# Side-chain substitutions in a minibinder against a DUF86 domain-containing protein

A binder for this site on a DUF86 domain-containing protein from Actinomycetaceae had to cover a largely helical surface where nonpolar side chains lay among acidic and basic ones. The problem was to bury the former without stranding or repelling the latter. All structures and binding effects described here were computed, so they are plausible estimates rather than measurements.

Target sequence: MAPPTDPRIVAEALNELADTVAYIVSHGRDTFLARSAESELLYLASCQVVIRLHAMIEDLPKELTISWSDLPLGQVRGMRNRLAHGYLDIDEQMLWKTLANDTLPLITAILARIEE

Starting binder, 91 residues: DDDEDDEERRREVIHALYRLKNRSRDAMIAITVAIYQAIMDAFGLDDGDDDDDDLRRAARRLRRKIFRALVAFQDAIEDFLNALIRFFANQ

Backbone model:
Amino acid sequence: MAPPTDPRIVAEALNELADTVAYIVSHGRDTFLARSAESELLYLASCQVVIRLHAMIEDLPKELTISWSDLPLGQVRGMRNRLAHGYLDIDEQMLWKTLANDTLPLITAILARIEE
Amino acid sequence: DDDEDDEERRREVIHALYRLKNRSRDAMIAITVAIYQAIMDAFGLDDGDDDDDDLRRAARRLRRKIFRALVAFQDAIEDFLNALIRFFANQ
Repeated sequence: MAPPTDPRIVAEALNELADTVAYIVSHGRDTFLARSAESELLYLASCQVVIRLHAMIEDLPKELTISWSDLPLGQVRGMRNRLAHGYLDIDEQMLWKTLANDTLPLITAILARIEE
Repeated sequence: DDDEDDEERRREVIHALYRLKNRSRDAMIAITVAIYQAIMDAFGLDDGDDDDDDLRRAARRLRRKIFRALVAFQDAIEDFLNALIRFFANQ
């Protein structure tokens, strides 16, 4: 178990991660799914976003996150585990949907909870 | 010296270790991209010519193995940094 971190340090990292997510999403769905060299780089960057988001959530004190049952933290952990250990690649459409629809709202919600 | 000064130095070290952990995560993205580019170059894979399905499948297996090795390497870096953080937090 990681030791507790000052949430402000985690918030800095989350803001930088949000910029990365916005950059990936700005390419658009068609570019992400094109199966081109660029699409492969965006896919790998998106995999790294999930790895980093999970790590940043794990850096937060458990006392803070235990009350966040309405946030999909377990889903982040599940996807991270599939990326790190799974036998099959995660579907590109599923990863796009996660990045485009779910990731920035989650980061924003976590940042708001840190400010409380 | 008093206990307040030692506590402050210890806290500064812990914060520096957390920031180093974050910097290592940023570096891992750059390393992943660089290795992927090297694999594409080494196998001669570009978007225009997909004539060898066996070669593409082999390249994808290699990319997956390297990506997972990089995840395991990052985990080891963080385990080490977390151990240092715990050491200073428990002093």

The binder met the target through two helices. Each step was made on, and compared with, the working design, meaning the best one up to that point. All substitutions were in the binder.

## Step 1. p.Met40Phe

Computed binding was essentially unchanged by p.Met40Phe. Met40, in helix 1, had no stable contact, whereas the phenylalanine ring lay against target Ala37 and Glu40. This small, partly charged patch may have offered a ring little burial. The substitution was not kept.

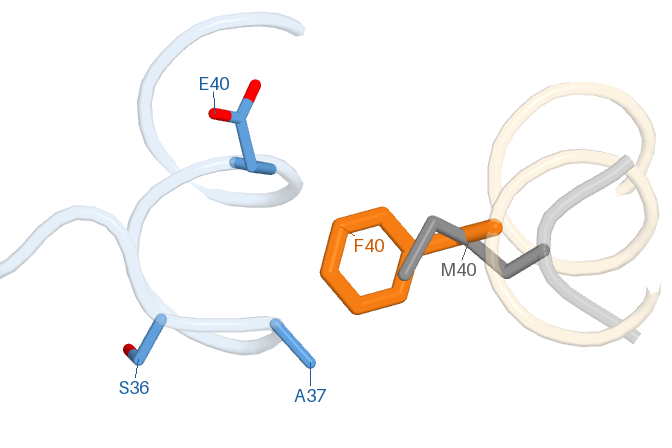
The p.Met40Phe site near target Ser36, Ala37 and Glu40, with the old side chain gray, the new one orange and target residues blue. These views use one predicted model apiece and draw its polar contacts as dashes; a bond that most other predictions lack is treated as absent in the text.

## Step 2. p.Asp26Arg/p.Arg64His/p.Glu78Phe

The p.Asp26Arg/p.Arg64His/p.Glu78Phe variant ranked far lower and was discarded. It yielded no reliable model of the complex. Binder Asp26 had formed a salt bridge with target Arg52, despite lying near target Glu16, and binder Arg64 had paired with target Asp89. Binder Glu78 had only grazed target Ala55. Charge reversal at 26 and a shorter, mostly neutral histidine at 64 plausibly removed both ion pairs.

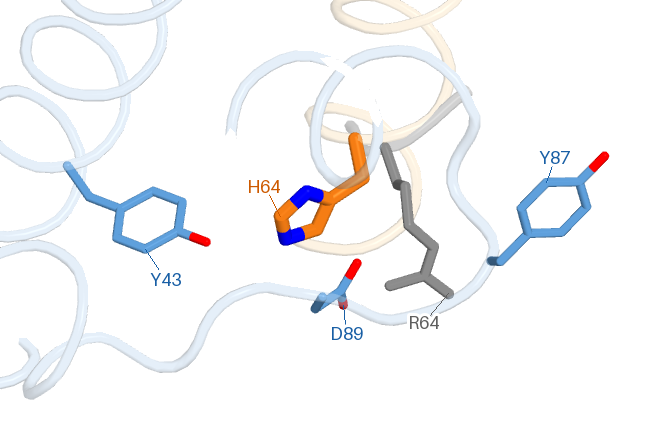
The p.Arg64His site with target Tyr43, Tyr87 and Asp89.

## Step 3. p.Ile29Leu/p.Tyr36Leu

With p.Ile29Leu/p.Tyr36Leu, the ranking hardly moved, and the working design stood. In helix 1, Leu29 kept the contact with target Gln48 but lost Arg52. Leu36 reached only target Leu44, where tyrosine had also covered Glu40 and Leu41. The ring's broader coverage therefore appeared dispensable.

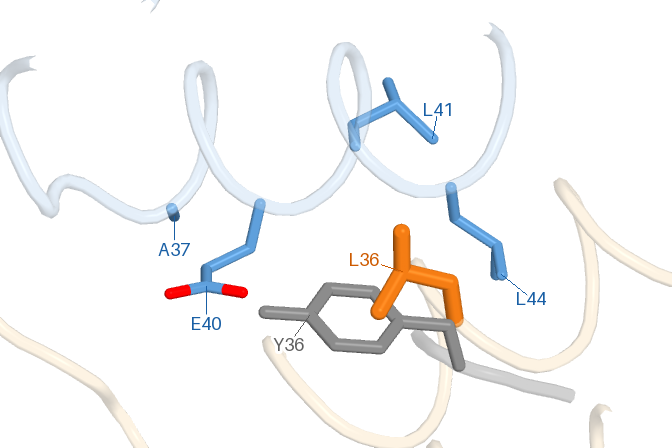
The p.Tyr36Leu site with target Ala37, Glu40, Leu41 and Leu44.

## Step 4. p.Met28Leu/p.Asn82Phe

The pair p.Met28Leu/p.Asn82Phe underperformed in silico and was dropped. Binder Met28 had brushed target Gln48, while Asn82, in helix 2, had rested on target Ala2 and Pro3. A bulky ring may have fitted poorly against this terminal segment, but the variant's placement was too uncertain to tell.

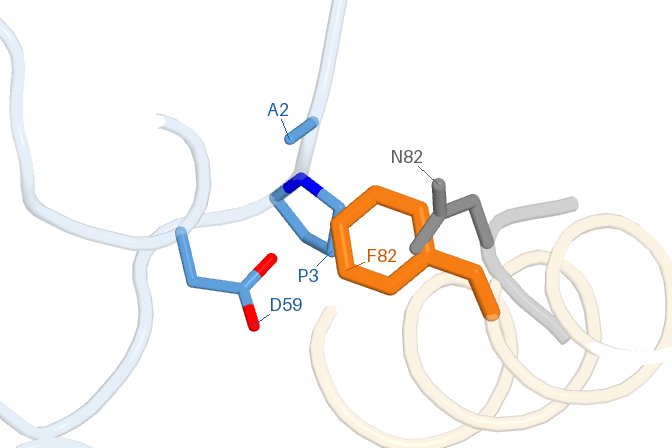
The p.Asn82Phe site with target Ala2, Pro3 and Asp59.

## Step 5. p.Met28Ser/p.Gln37Arg

Predicted binding strengthened with p.Met28Ser/p.Gln37Arg, which became the working design. Both helix 1 positions had previously made only glancing contact. Ser28 now hydrogen-bonded to target Gln48, a natural partner for a hydroxyl, and Arg37 packed against target Leu41, presumably through its aliphatic stem. Either could have supplied the gain.

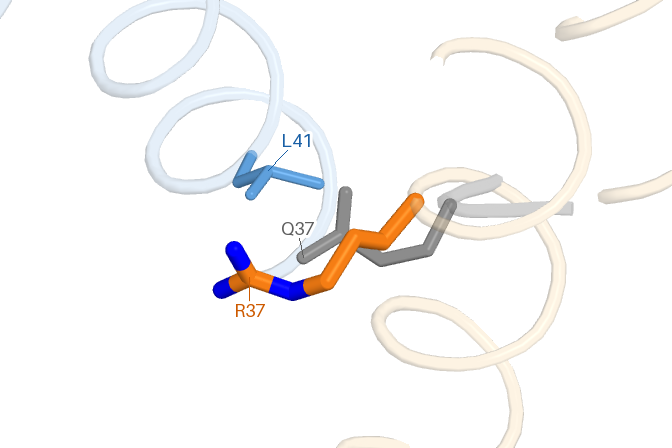
The p.Gln37Arg site beside target Leu41.

## Step 6. p.Tyr18Phe/p.Met40Ile

The p.Tyr18Phe/p.Met40Ile variant ranked about level and was not adopted. Without its hydroxyl, binder residue 18 lost a hydrogen bond to the target Pro3 backbone, but the ring still packed on target Ile9 and exchanged Pro4 for Pro3. Binder Ile40 touched target Ala37, as methionine did in the working design. Preserved nonpolar packing may have been sufficient.

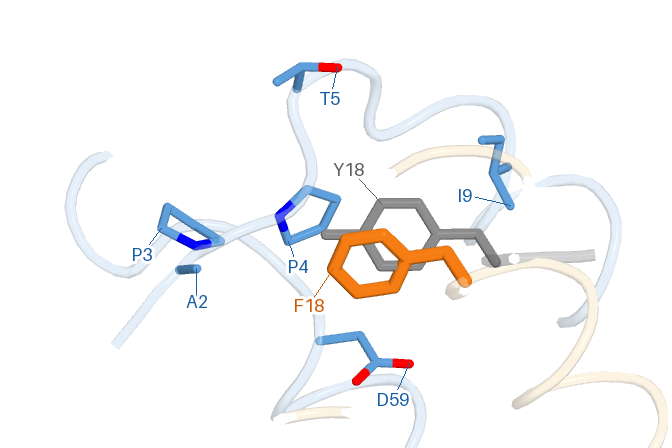
The p.Tyr18Phe site with target Ala2, Pro3, Pro4, Thr5, Ile9 and Asp59.

## Step 7. p.Arg60Tyr/p.Glu78Tyr/p.Asn82Gln

Computed binding fell sharply with p.Arg60Tyr/p.Glu78Tyr/p.Asn82Gln, and the set was rejected. In helix 2, Arg60 had sat near the like-charged target Arg35, while Glu78 and Asn82 had skimmed target Ala55 and Ala2, respectively. These marginal contacts did not explain the loss, and no dependable bound arrangement emerged.

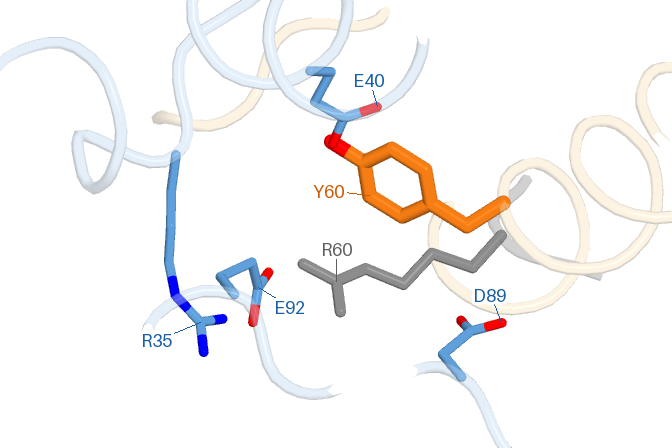
The p.Arg60Tyr variant laid onto the earlier design's pose, with target Arg35, Glu40, Asp89 and Glu92.

## Step 8. p.His15Asn/p.Arg25Gln/p.Phe67Tyr

Together, p.His15Asn/p.Arg25Gln/p.Phe67Tyr were predicted to weaken binding and were not retained. Binder Asn15 preserved the contact with target Ile9. Neutral Gln25 still touched target Arg52 but lost Ala55 and the salt bridge to Asp59. Binder Tyr67 stayed against target Cys47, Ile51 and Leu83, trading Gln48 for Leu44. The missing ion pair, or a hydroxyl in this nonpolar patch, could have been responsible.

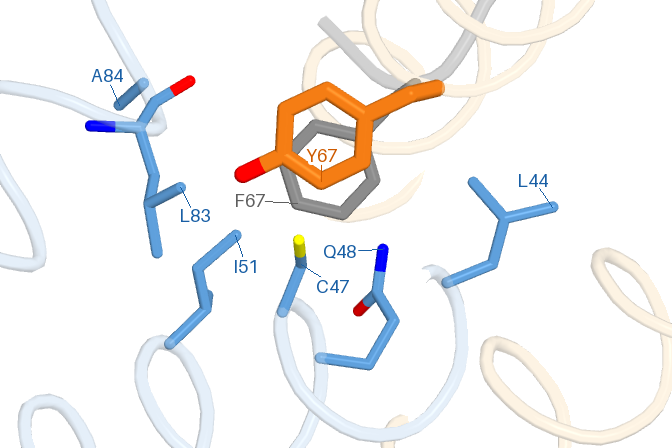
The p.Phe67Tyr site with target Leu44, Cys47, Gln48, Ile51, Leu83 and Ala84.

## Step 9. p.Val33Trp/p.Asp46Tyr/p.Arg63Phe

The p.Val33Trp/p.Asp46Tyr/p.Arg63Phe variant underperformed severely in silico and was abandoned. Binder Val33 had packed on target Leu41, and Asp46, in a binder loop, had scarcely reached target Ala37. Binder Arg63 had bridged target Glu40 and Asp89 while lying along Tyr43 and Leu44. Phenylalanine could not replace those ion pairs, and tryptophan may have crowded the interface, though no credible complex was available to check.

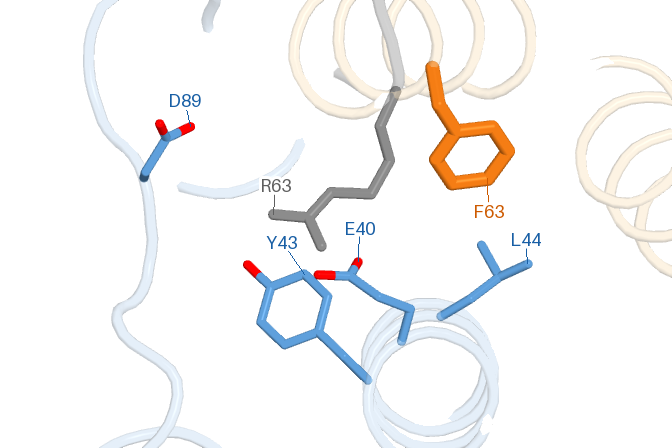
The p.Arg63Phe site with target Glu40, Tyr43, Leu44 and Asp89.

## Step 10. p.Arg60Lys

On its own, p.Arg60Lys left computed binding about the same and was not carried forward. Binder Lys60 formed a salt bridge with target Glu92, whereas arginine had lain near target Arg35. The charges looked better matched, but exposed ion pairs often contribute little because water competes for them.

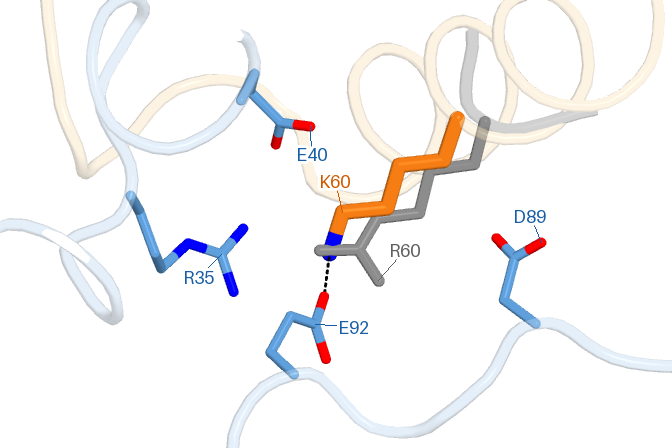
The p.Arg60Lys site with target Arg35, Glu40, Asp89 and Glu92.

## Step 11. p.Asn22Val/p.Arg37Lys/p.Arg60Lys

No clear change in rank followed p.Asn22Val/p.Arg37Lys/p.Arg60Lys, so the working design remained. In helix 1, Val22 packed on target Ile9 where asparagine had met Ala13, and Lys37 kept the contact with target Leu41. Binder Lys60 again paired with target Glu92. Lysine's similar charge and aliphatic stem probably let it stand in for arginine.

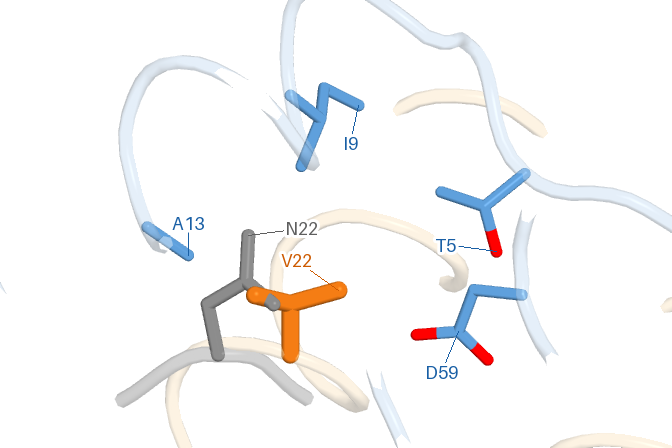
The p.Asn22Val site with target Thr5, Ile9, Ala13 and Asp59.

## Step 12. p.Tyr36Val/p.Met40Phe/p.Arg68Gln

The p.Tyr36Val/p.Met40Phe/p.Arg68Gln variant outperformed the working design in silico and replaced it. Binder Val36 retained only target Leu44, and Phe40 moved the contact at its position from target Ala37 to Glu40. Binder Gln68 kept arginine's hydrogen bonds to the backbone of target Leu83 and Gly86, though not Ala84, so a neutral donor seemed adequate. Nearby, binder Arg64 gained packing and a backbone hydrogen bond with target Tyr87. Phe40 alone had made no difference in the starting design, which hinted that the gain lay in the other substitutions or the combination.

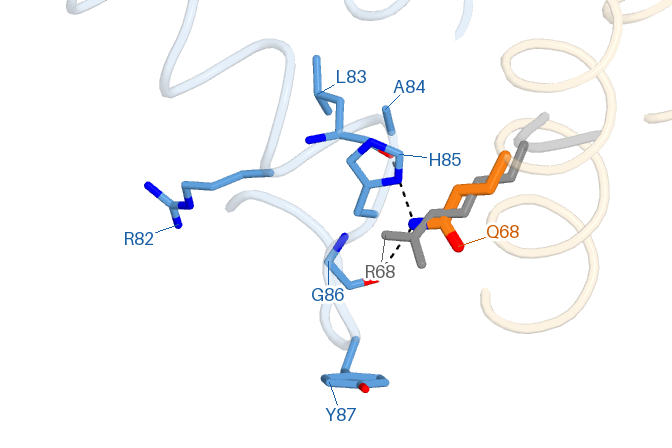
The p.Arg68Gln site with target Arg82, Leu83, Ala84, His85, Gly86 and Tyr87.

## Step 13. p.Val71Phe

The single substitution p.Val71Phe was predicted to weaken binding greatly and was rejected. Val71, in helix 2, had packed against target Ile51. With phenylalanine the binder could not be placed with confidence, suggesting that the space suited a compact side chain but not a ring.

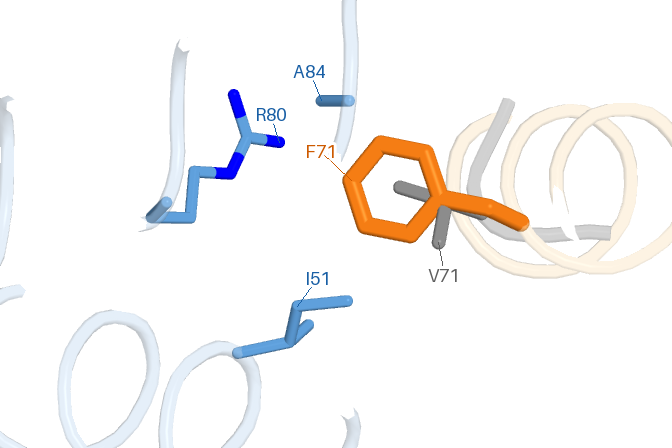
The p.Val71Phe site with target Ile51, Arg80 and Ala84.

## Step 14. p.Leu70Gln

Computed binding went up with p.Leu70Gln, which joined the working design. Neither side chain at this helix 2 position made lasting contact with the target, so the effect was presumably indirect. Binder Arg37 regained its packing on target Leu41, lost in step 12, and binder Arg63 hydrogen-bonded to the target Glu40 backbone. However, binder Asp53 lost a salt bridge to target Arg35, and the contacts gave no clear explanation.

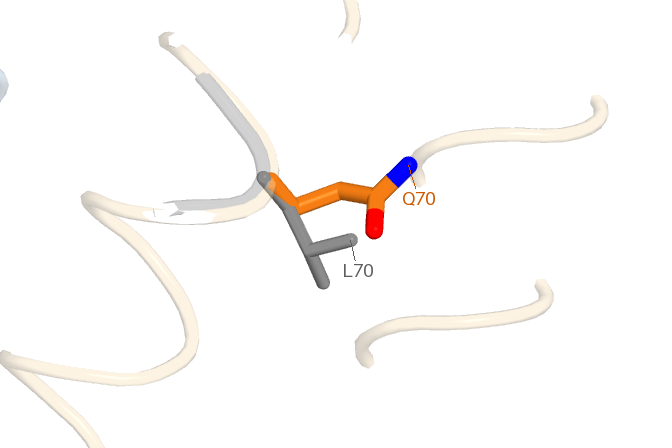
The p.Leu70Gln site, with no target residue close enough to be drawn.

## Step 15. p.Arg25Pro/p.Leu45Phe

The p.Arg25Pro/p.Leu45Phe variant ranked much lower and was set aside. The binder shifted on the target, and Pro25 lay against target Gln48 and Arg52 instead of pairing with Asp59. In the loop, Phe45 lost leucine's faint contact with target Ala37. Binder Tyr18 also lost a hydrogen bond to target Asp59. Proline, lacking both a charge and a backbone NH, may have distorted helix 1 as well as removing the salt bridge.

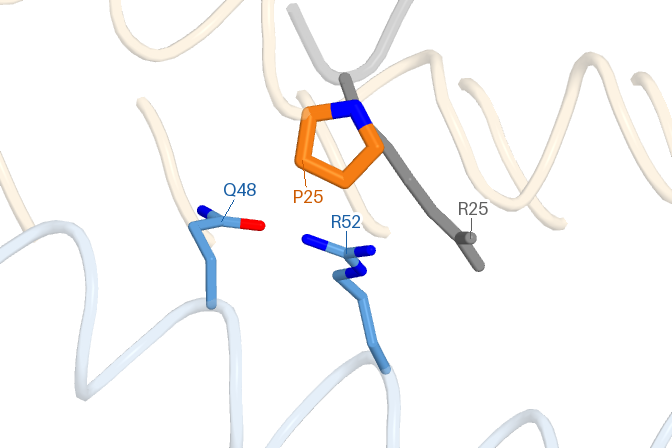
The p.Arg25Pro site with target Gln48 and Arg52, the old binder laid onto the new pose.

## Step 16. p.Arg25Met/p.Phe67His/p.Glu78Lys

A steep drop in computed binding accompanied p.Arg25Met/p.Phe67His/p.Glu78Lys, which was not kept. No trustworthy complex was obtained. Methionine could not reproduce the salt bridge from binder Arg25 to target Asp59. Histidine was smaller and more polar than binder Phe67, which had covered target Leu44, Cys47, Gln48, Ile51 and Leu83. Lysine reversed the charge at binder position 78, near target Ala55. Any of these could have contributed.

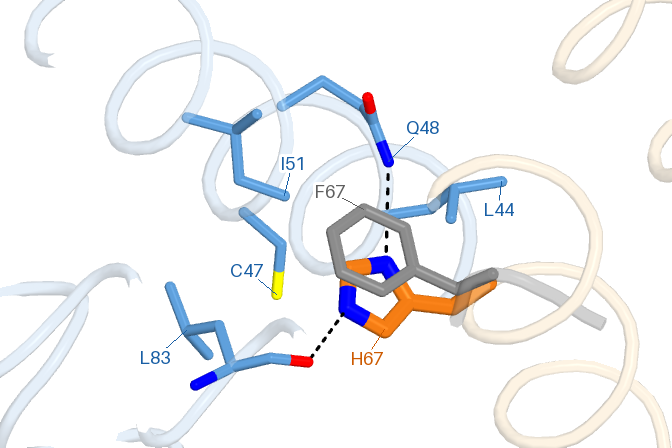
The p.Phe67His site with target Leu44, Cys47, Gln48, Ile51 and Leu83.

## The final design and the target's preferences

The best design came from step 14 and carried p.Met28Ser/p.Tyr36Val/p.Gln37Arg/p.Met40Phe/p.Arg68Gln/p.Leu70Gln. It ranked far higher than the starting binder, and its interface was predicted with confidence.

Final sequence: DDDEDDEERRREVIHALYRLKNRSRDASIAITVAIVRAIFDAFGLDDGDDDDDDLRRAARRLRRKIFQAQVAFQDAIEDFLNALIRFFANQ

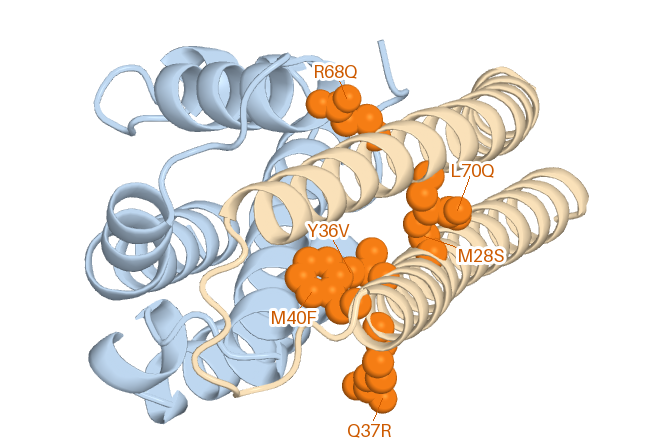
The whole final complex, with the target pale blue, the binder pale orange and side chains that differ from the start as orange spheres.

The predictions favored a nonpolar center, with binder Phe67 on the target patch around Leu44, Cys47, Ile51 and Leu83, and a compact Val71 against target Ile51. Around it they favored complementary charges: binder Lys21 and Arg25 with target Asp59, Asp26 with target Arg52, Asp75 with target Arg80, Arg63 with target Glu40 and Asp89, and Arg64 with target Asp89. They also accommodated a ring at binder position 18 over target Ile9, a small aliphatic residue at 36, a long basic one at 37 and a hydrogen-bond donor at 68. Serine at 28 arrived in an improved pair, and glutamine at 70 helped on its own.

The clearest thing to avoid was a bulky ring at binder position 71. Variants that removed the charge at 25, 26, 63 or 64, made 67 more polar, or replaced Glu78 or Asn82 also ranked lower, although each carried other substitutions that may have shared the cost.